# Designing an antibody Fv against a bacterial transcriptional repressor

This site on a bacterial transcriptional repressor posed a mixed chemical problem. Its largely helical surface placed tyrosines and a leucine among small polar side chains, several arginines and lysines, and a glutamate. A binder had to cover the hydrophobic surface without stranding the charged groups around it.

Target sequence: MLTKWRKLVLDVINSSEKPLNAEDIYRLNNFKPNLSTVYRALNYLEKKSYISSVSFDGGTKYYFSKDKHFHFLYCTNCGKIEVFEECMASELEKKIKSKFGYLITDHVFYFKGLCKKCRKEVKGNE

Starting Fv: VH: QVQLKQSGPGLVQPSQSLSITCTVSGFSLTNSFVHWVRQSPGKGLEWLGVIFLMGMTDYNTPFTSRLSINKDNSKSQVFFKMNSLQSNDTAIYYCARSQLQNFGVLDYWGQGTLVTVSA VL: DILLTQSPVILSVSPGERVSFSCRASQSVDDFLHWYQQRTNGSPRLLIKYASQSADGIPSRFSGSGSGTDFTLSINSVESEDIADYYCQQDEGEPTTFGAGTKLELK

The two are predicted to dock like this:
């Protein structure tokens, strides 16, 4: 059952063009409900498969709509996250299915690297 | 191995402040939450508050005006401070961990700090 | 706040017996109900999360069931090391709350 706050959190995630962490959602909702309630809503929504999540740094989870095929670029220097929608997963899934015999039910992937700004800083300091 | 080790005083005078340090090992404060729970004969187990990954906090409503939780990620320490203690604040105070995917689940607890507020 | 009522207050059993602990919530908590064991002079220890999921390292004799408002923790064959207080916790509503506990003792 989706309560008032769960519906609000889900609506914010579904309308976003970027993955959001719990604090983003809290700020976007003008600090309501309490941050603990935001986390409980996110845990519920993920457990019930309304949303998906990814973590790049081992700590902060970023949440996004289950209906969107978001893929991510993560800058290891500054933490910038960029979204791209180009997806080759169906081709890769066919190869994996053929090779390993798995029924593929979901995927989440991202690339780590240096964003344009951080690339300039690294090269400038070399 | 996950551990939470607590320090702090056992005897506190009325109207004084309580300070407890929870030193953690086997996990990082950058990816886990630390909650505070006290246990008293009158009220049993009572959740007091939590500190989040980036240092924000939530406190149980009755404690909002006198409770302060802070942390130092690099030292793996969480600091609990409660002001204006009275005799009904006599309890065992615990720090306890939860992880991102199980926010409300307190999977590891400190050894507890018995706090006695003299009458 | 959501009230958790645990019953009975005390369970007296012989070793090897099956025992069940009851926890009743004042409103639905879905499956956001967790169980803890606390031995004398010890800290709480997580046994069961989300009504029925065993925590890491918990003996298989412990099991949990229920959803909504009525929850049960069971030990299918009590051992002497199981002598403790047992608490339920809900984390559906804010704030999270605990039951008053059930004491397990040997006859």
């Amino acid at each position: 059952m989706l309560t008032k706050w769960r519906k609000l959190v889900l609506d914010v995630i579904n309308s976003s063009e970027k993955p959001l962490n719990a604090e983003d959602i809290y700020r976007l909702n003008n600090f309501k409900p309490n941050l603990s309630t935001v986390y409980r809503a996110l845990n519920y929504l993920e457990k019930k498969s309304y949303i998906s999540s990814v973590s790049f740094d081992g700590g902060t989870k970023y949440y996004f709509s289950k209906d969107k095929h978001f893929h991510f670029l993560y800058c290891t220097n500054c933490g910038k996250i960029e979204v791209f929608e180009e997806c080759m997963a169906s081709e890769l899934e066919k190869k994996i299915k053929s090779k390993f015999g798995y029924l593929i039910t979901d995927h989440v992937f991202y690339f780590k690297g240096l964003c344009k700004k951080c690339r300039k800083e690294v090269k400038g300091n070399e | 191995q996950v551990q939470l080790k607590q320090s702090g005083p056992g005897l506190v005078q009325p109207s004084q402040s309580l300070s407890i340090t929870c030193t953690v090992s086997g996990f990082s404060l950058t990816n886990s939450f630390v909650h505070w729970v006290r246990q008293s004969p009158g009220k049993g187990l009572e959740w007091l508050g939590v500190i989040f990954l980036m240092g924000m906090t939530d406190y149980n409503t009755p404690f909002t005006s006198r409770l302060s939780i802070n942390k130092d990620n690099s030292k793996s320490q969480v600091f609990f401070k409660m002001n204006s203690l009275q005799s009904n604040d006599t309890a065992i105070y615990y720090c306890a961990r939860s992880q991102l995917q199980n926010f409300g689940v307190l999977d590891y607890w400190g050894q507890g700090t018995l706090v006695t507020v003299s009458a | 706040d959501i009230l958790l009522t645990q019953s009975p207050v005390i369970l007296s059993v012989s070793p090897g017996e099956r025992v069940s602990f009851s926890c009743r919530a004042s409103q639905s908590v879905d499956d956001f109900l967790h169980w803890y064991q606390q031995r004398t002079n010890g800290s709480p220890r997580l046994l069961i999360k989300y009504a029925s999921q065993s925590a890491d390292g918990i003996p298989s004799r412990f099991s949990g069931s229920g959803s909504g408002t009525d929850f049960t923790l069971s030990i299918n064959s009590v051992e002497s090391e199981d002598i403790a207080d047992y608490y339920c916790q809900q984390d559906e509503g804010e704030p999270t709350t605990f039951g008053a506990g059930t004491k397990l003792e040997l006859k």

HC and LC denote the binder's heavy and light chains, numbered sequentially along each chain. All structures and binding outcomes here were computed from a model, and none was measured.

In the starting model, HC F33, F52 and F103 gathered around target Y39, while HC D58 hydrogen-bonded to target S36. LC D91 and E94 formed salt bridges with target R40, LC E92 with R6, and LC D31 with K47. This design served as the first lead.

## HC N102L with LC D30N/E94L

Introducing HC N102L and LC D30N/E94L decreased the predicted affinity for the target. No reliable pose emerged. HC N102 and LC D30 had only grazed the target, but LC E94, in CDR-L3, had paired with target R40 and hydrogen-bonded to N34 and T37. Leucine can do neither, a plausible cost, although the three changes were not separated.

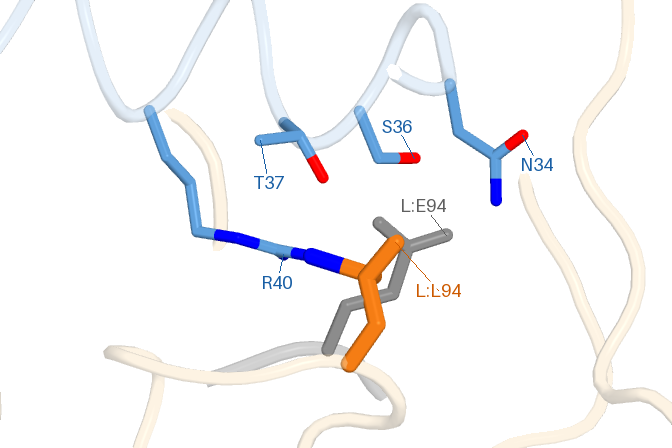
LC E94L near target N34, S36, T37 and R40, with the old side chain in gray, the new one in orange and target residues in blue. Each close-up shows one of several predicted models, with close polar atoms joined by dashes; a bond that most other predictions lack is treated as absent in the text.

## HC N31W with LC F32Y/D91E

The HC N31W and LC F32Y/D91E candidate was predicted to be a far worse binder than the current lead. It could not be placed with confidence. HC N31 had hydrogen-bonded to the backbone of target G58, LC F32 had rested against Y44, and LC D91 had paired with R40. Each replacement was larger, so crowding was possible, even where the charge was conserved.

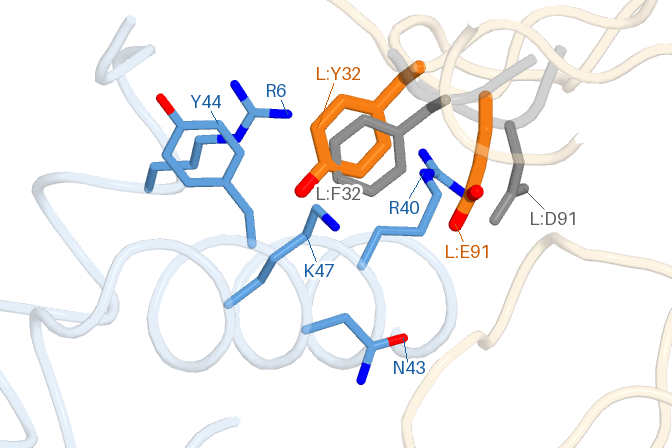
LC F32Y/D91E beside target R6, R40, N43, Y44 and K47.

## LC D30R

Computationally, the binder carrying LC D30R bound very unfavorably compared with the current lead. The CDR-L1 aspartate had made only glancing contact with target Y44 and K48, yet its replacement left no dependable pose. Reversing the charge near K48 and R6 probably introduced repulsion, suggesting that a residue can matter electrostatically while touching little.

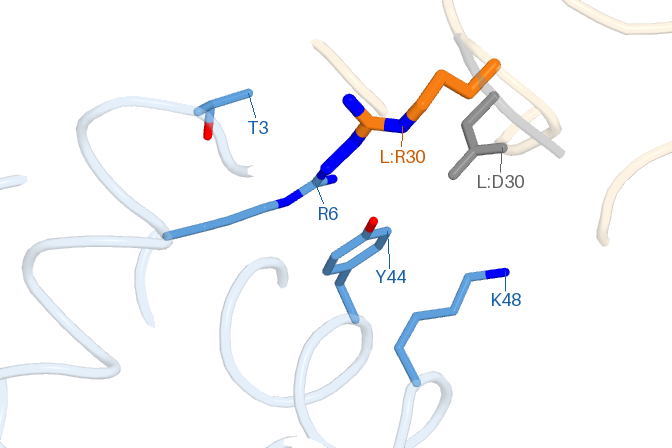
LC D30R among target T3, R6, Y44 and K48.

## HC F103V

HC F103V likely made the Fv a much looser binder than the current lead. The CDR-H3 phenylalanine had packed against target S36 and Y39, and the model found no convincing pose with valine. A short, branched side chain presumably could not fill the space the ring had occupied.

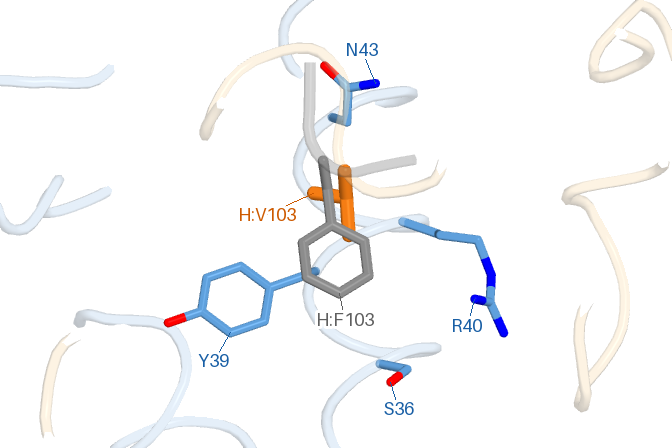
HC F103V near target S36, Y39, R40 and N43.

## LC F32N

Introducing LC F32N increased the predicted affinity, and this candidate became the current lead. The CDR-L1 ring had lain against target Y44, whereas asparagine made no persistent contact. HC L100 also lost its packing on target K61. These losses did not explain the gain, though a smaller polar residue may have let the neighboring loops settle better.

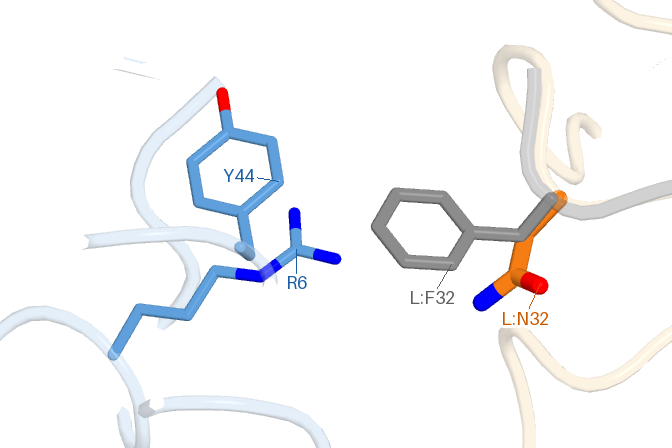
LC F32N beside target R6 and Y44.

## HC N31T/F52M with LC G93Y

The HC N31T/F52M and LC G93Y candidate was modelled as a far worse binder than the current lead. Its pose was unresolved. HC F52, in CDR-H2, had covered target L35, S36 and Y39, while HC N31 had just brushed G58 and LC G93 had brushed R40. Either a flexible methionine in place of the ring or a bulky tyrosine in place of glycine could have disturbed the fit.

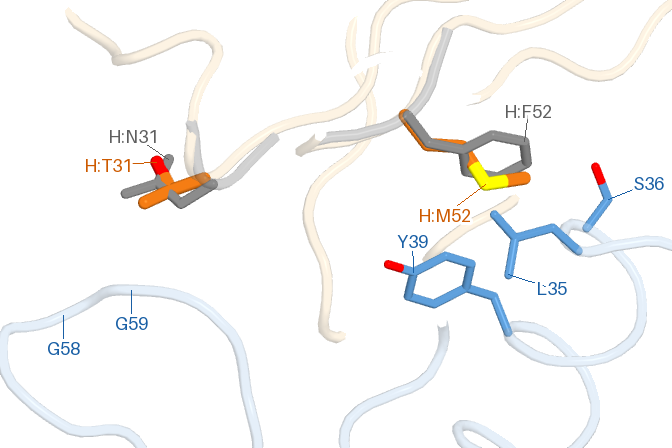
HC F52M and N31T laid onto the earlier design's pose, with target L35, S36, Y39, G58 and G59.

## HC F52L/M54R/M56I

Computationally, the binder carrying HC F52L/M54R/M56I bound more favorably than the current lead and replaced it. HC L52 preserved the packing on target L35, S36 and Y39. HC R54 lay against target E23, as methionine had, and added a salt bridge. HC I56 kept Y26 and L35 but no longer reached E23.

Elsewhere, HC D58 gained packing on target N34 and S36, LC D30 paired with K48, and LC E94 lost contact with N34. The new charge pairs may have helped, but no single change could be credited.

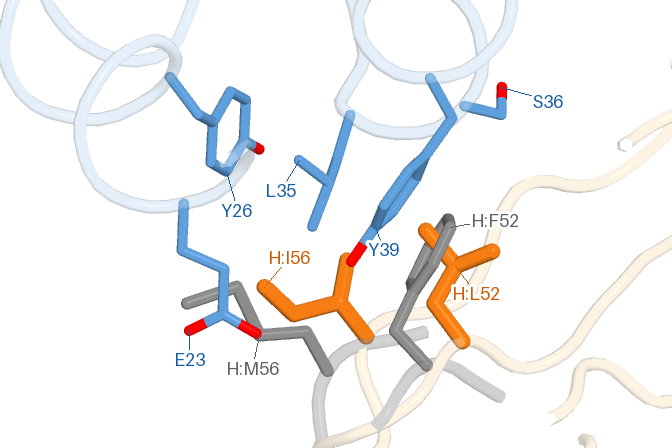
HC F52L/M56I against target E23, Y26, L35, S36 and Y39.

## HC L52F/G104L with LC G93E

HC L52F/G104L with LC G93E likely made the Fv a much looser binder than the current lead. No trustworthy pose was found. Phenylalanine had already fitted against target L35, S36 and Y39 in earlier leads, which cast suspicion on the glycine replacements. Neither glycine had steadily touched the target, but either might have given its loop room or flexibility.

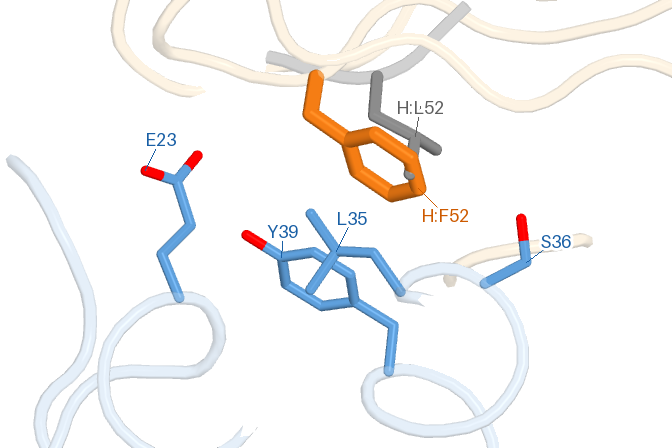
HC L52F near target E23, L35, S36 and Y39.

## LC E92F

Introducing LC E92F decreased the predicted affinity. The CDR-L3 glutamate had formed a salt bridge with target R6. Phenylalanine instead packed on M1, T3 and R6, and its backbone hydrogen-bonded to R6. LC D30 traded its salt bridge with target K48 for hydrogen bonds to Y44 and the M1 backbone, and the HC N102 backbone bonded to N43. In this background, the new contacts apparently did not repay the lost charge pairs.

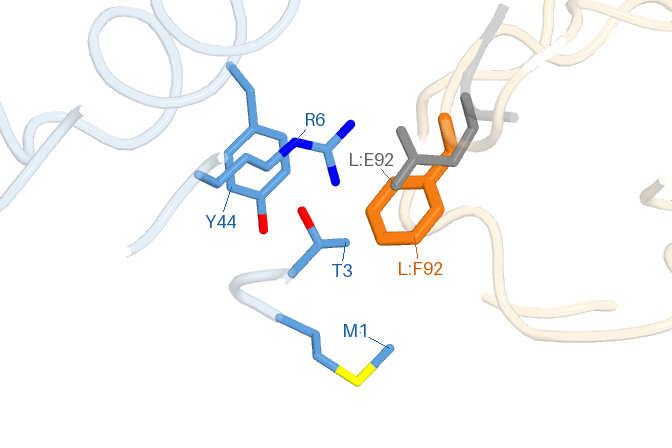
LC E92F beside target M1, T3, R6 and Y44.

## HC N102D

The HC N102D candidate was predicted to be about as good a binder as the current lead, which was retained. Both side chains merely skimmed target N43 from CDR-H3. Aspartate is close to asparagine in shape, and its added charge found no partner.

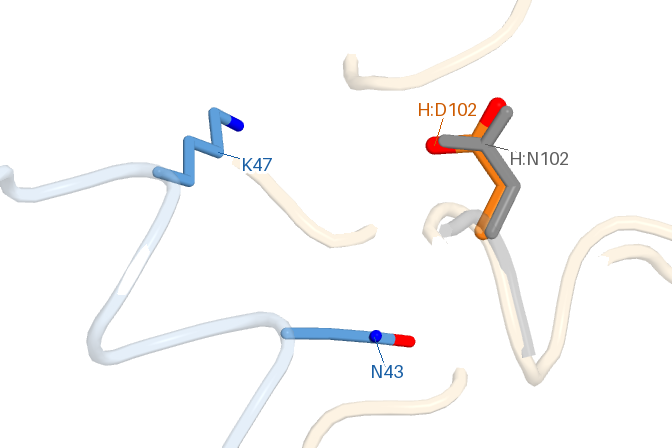
HC N102D near target N43 and K47.

## HC L52F/R54E with LC E92F

Computationally, the binder carrying HC L52F/R54E and LC E92F bound more favorably than the current lead and took its place. HC F52 covered target L35, S36 and Y39, as leucine had. HC E54 still packed on E23, without the salt bridge. LC F92 gave up the bridge to R6 and only grazed T3, R6 and R40.

HC N31 regained its hydrogen bond to the target G58 backbone, HC L53 packed on T60, and HC I56 reached E23. HC D58 lost packing on S36, LC D30 lost its bridge to K48, and LC E94 lost its bond to T37.

An acid beside target E23 was an unexpected part of a gain, and LC E92F alone had been unfavorable. The combination may have seated the Fv differently, but the contacts did not settle the cause.

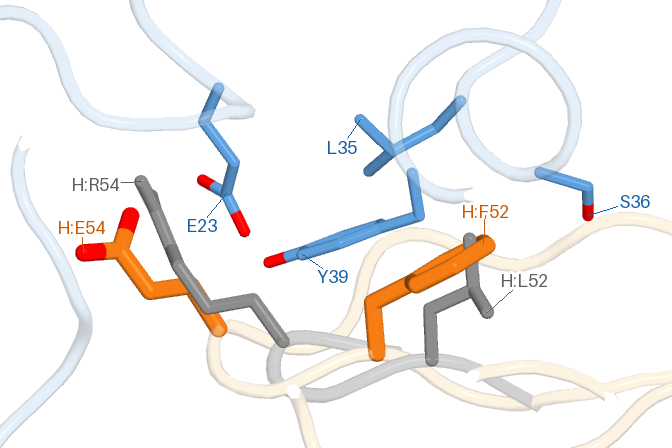
HC L52F/R54E against target E23, L35, S36 and Y39.

## HC Q101S with LC F92S/T96W

HC Q101S with LC F92S/T96W likely made the Fv a much looser binder than the current lead. The model could not settle on a pose. HC Q101 had bonded to target K47 through its backbone, which serine could in principle also do. LC F92 and T96 had touched the target only lightly, both near R40. Removing one ring and adding a larger one may have distorted CDR-L3.

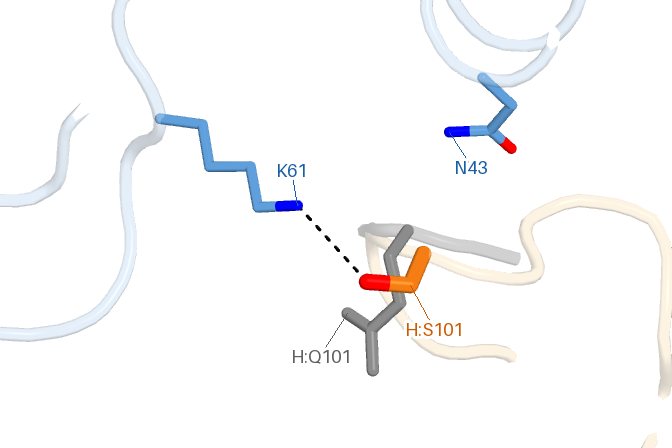
HC Q101S with target N43 and K61.

## HC N102D with LC Q53E/G93E

Introducing HC N102D and LC Q53E/G93E left the predicted affinity about unchanged, and the current lead stayed. HC N102 had hydrogen-bonded to target K47, whereas aspartate only brushed N43. LC position 53 remained without steady contact, LC position 93 still grazed R40, and LC E94 gained a hydrogen bond to S36. None of the added acids formed a salt bridge. The tolerance of LC G93E here pointed, tentatively, to HC G104L as the earlier liability.

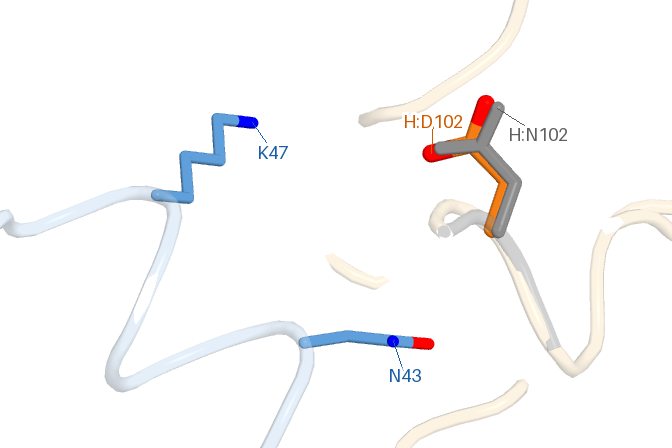
HC N102D beside target N43 and K47.

## HC V50L/F52V with LC Y50R

The HC V50L/F52V and LC Y50R candidate was predicted to be a far worse binder than the current lead. It yielded no credible pose. HC V50 had skimmed target S36, HC F52 had covered L35, S36 and Y39, and LC Y50, in CDR-L2, had packed on K47. Valine may have been too short for that patch, and arginine may have repelled the lysine.

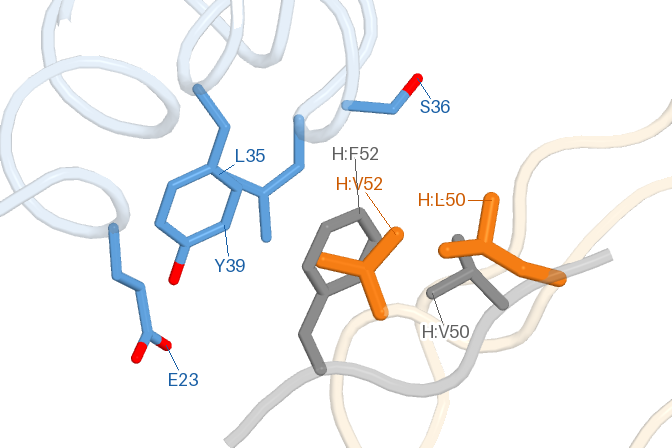
HC V50L/F52V near target E23, L35, S36 and Y39.

## HC L100A/N102R with LC D30A

Computationally, the binder carrying HC L100A/N102R and LC D30A bound very unfavorably compared with the current lead. HC A100 kept the backbone hydrogen bond to target N43 but lost leucine's packing on Y39. HC R102 bonded to N43 through its backbone and lost the bond to K47. LC A30 gave up aspartate's salt bridge with R6.

HC N31 and L53 also let go of target G58 and T60. New packing of LC F92 on R6 and a restored bond from LC E94 to T37 did not compensate. Less hydrophobic cover and more positive charge probably suited this basic surface poorly.

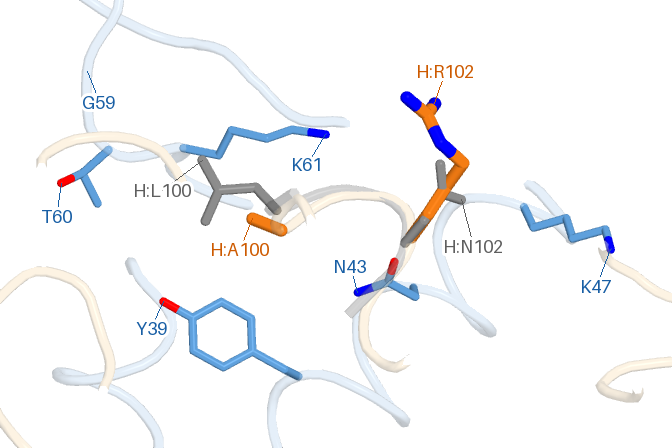
HC L100A/N102R among target Y39, N43, K47, G59, T60 and K61.

## The final lead

The best design came from HC L52F/R54E with LC E92F and differed from the start by HC M54E/M56I and LC F32N/E92F. It was predicted to bind far better than the starting Fv, with a moderately confident interface.

Final Fv: VH: QVQLKQSGPGLVQPSQSLSITCTVSGFSLTNSFVHWVRQSPGKGLEWLGVIFLEGITDYNTPFTSRLSINKDNSKSQVFFKMNSLQSNDTAIYYCARSQLQNFGVLDYWGQGTLVTVSA VL: DILLTQSPVILSVSPGERVSFSCRASQSVDDNLHWYQQRTNGSPRLLIKYASQSADGIPSRFSGSGSGTDFTLSINSVESEDIADYYCQQDFGEPTTFGAGTKLELK

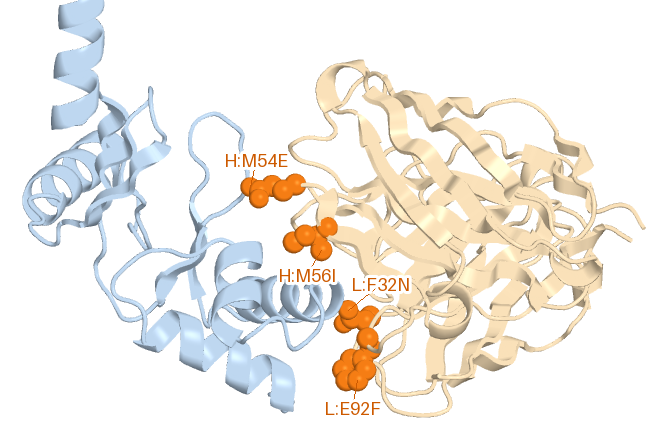
The final complex, with the target in pale blue, the binder in pale orange and side chains that differ from the start as orange spheres.

## What the predictions favor

The predictions favored hydrophobic cover over target Y39, L35 and Y26, supplied by HC F33, F52, I56, L100 and F103. HC position 103 preferred its ring to valine, while position 52 accommodated phenylalanine or leucine. HC D58 hydrogen-bonded to target S36, and the CDR-H3 backbone to N43 and K47.

They also favored well-placed acids facing the target's basic residues: LC D91 and E94 at R40, and LC D30 near R6 or K48. Every candidate that replaced one of these fared worse, although only LC D30R was tested alone. Extra acids without partners brought no evident gain. LC position 32 did better with asparagine than phenylalanine, while HC position 54 and LC position 92 were best judged in combination.

The predictions argued against positive charge near target R6, K47 and K48, against shrinking the side chains around Y39 to valine or alanine, and, less certainly, against adding bulky hydrophobic residues at HC 104, LC 93 or LC 96.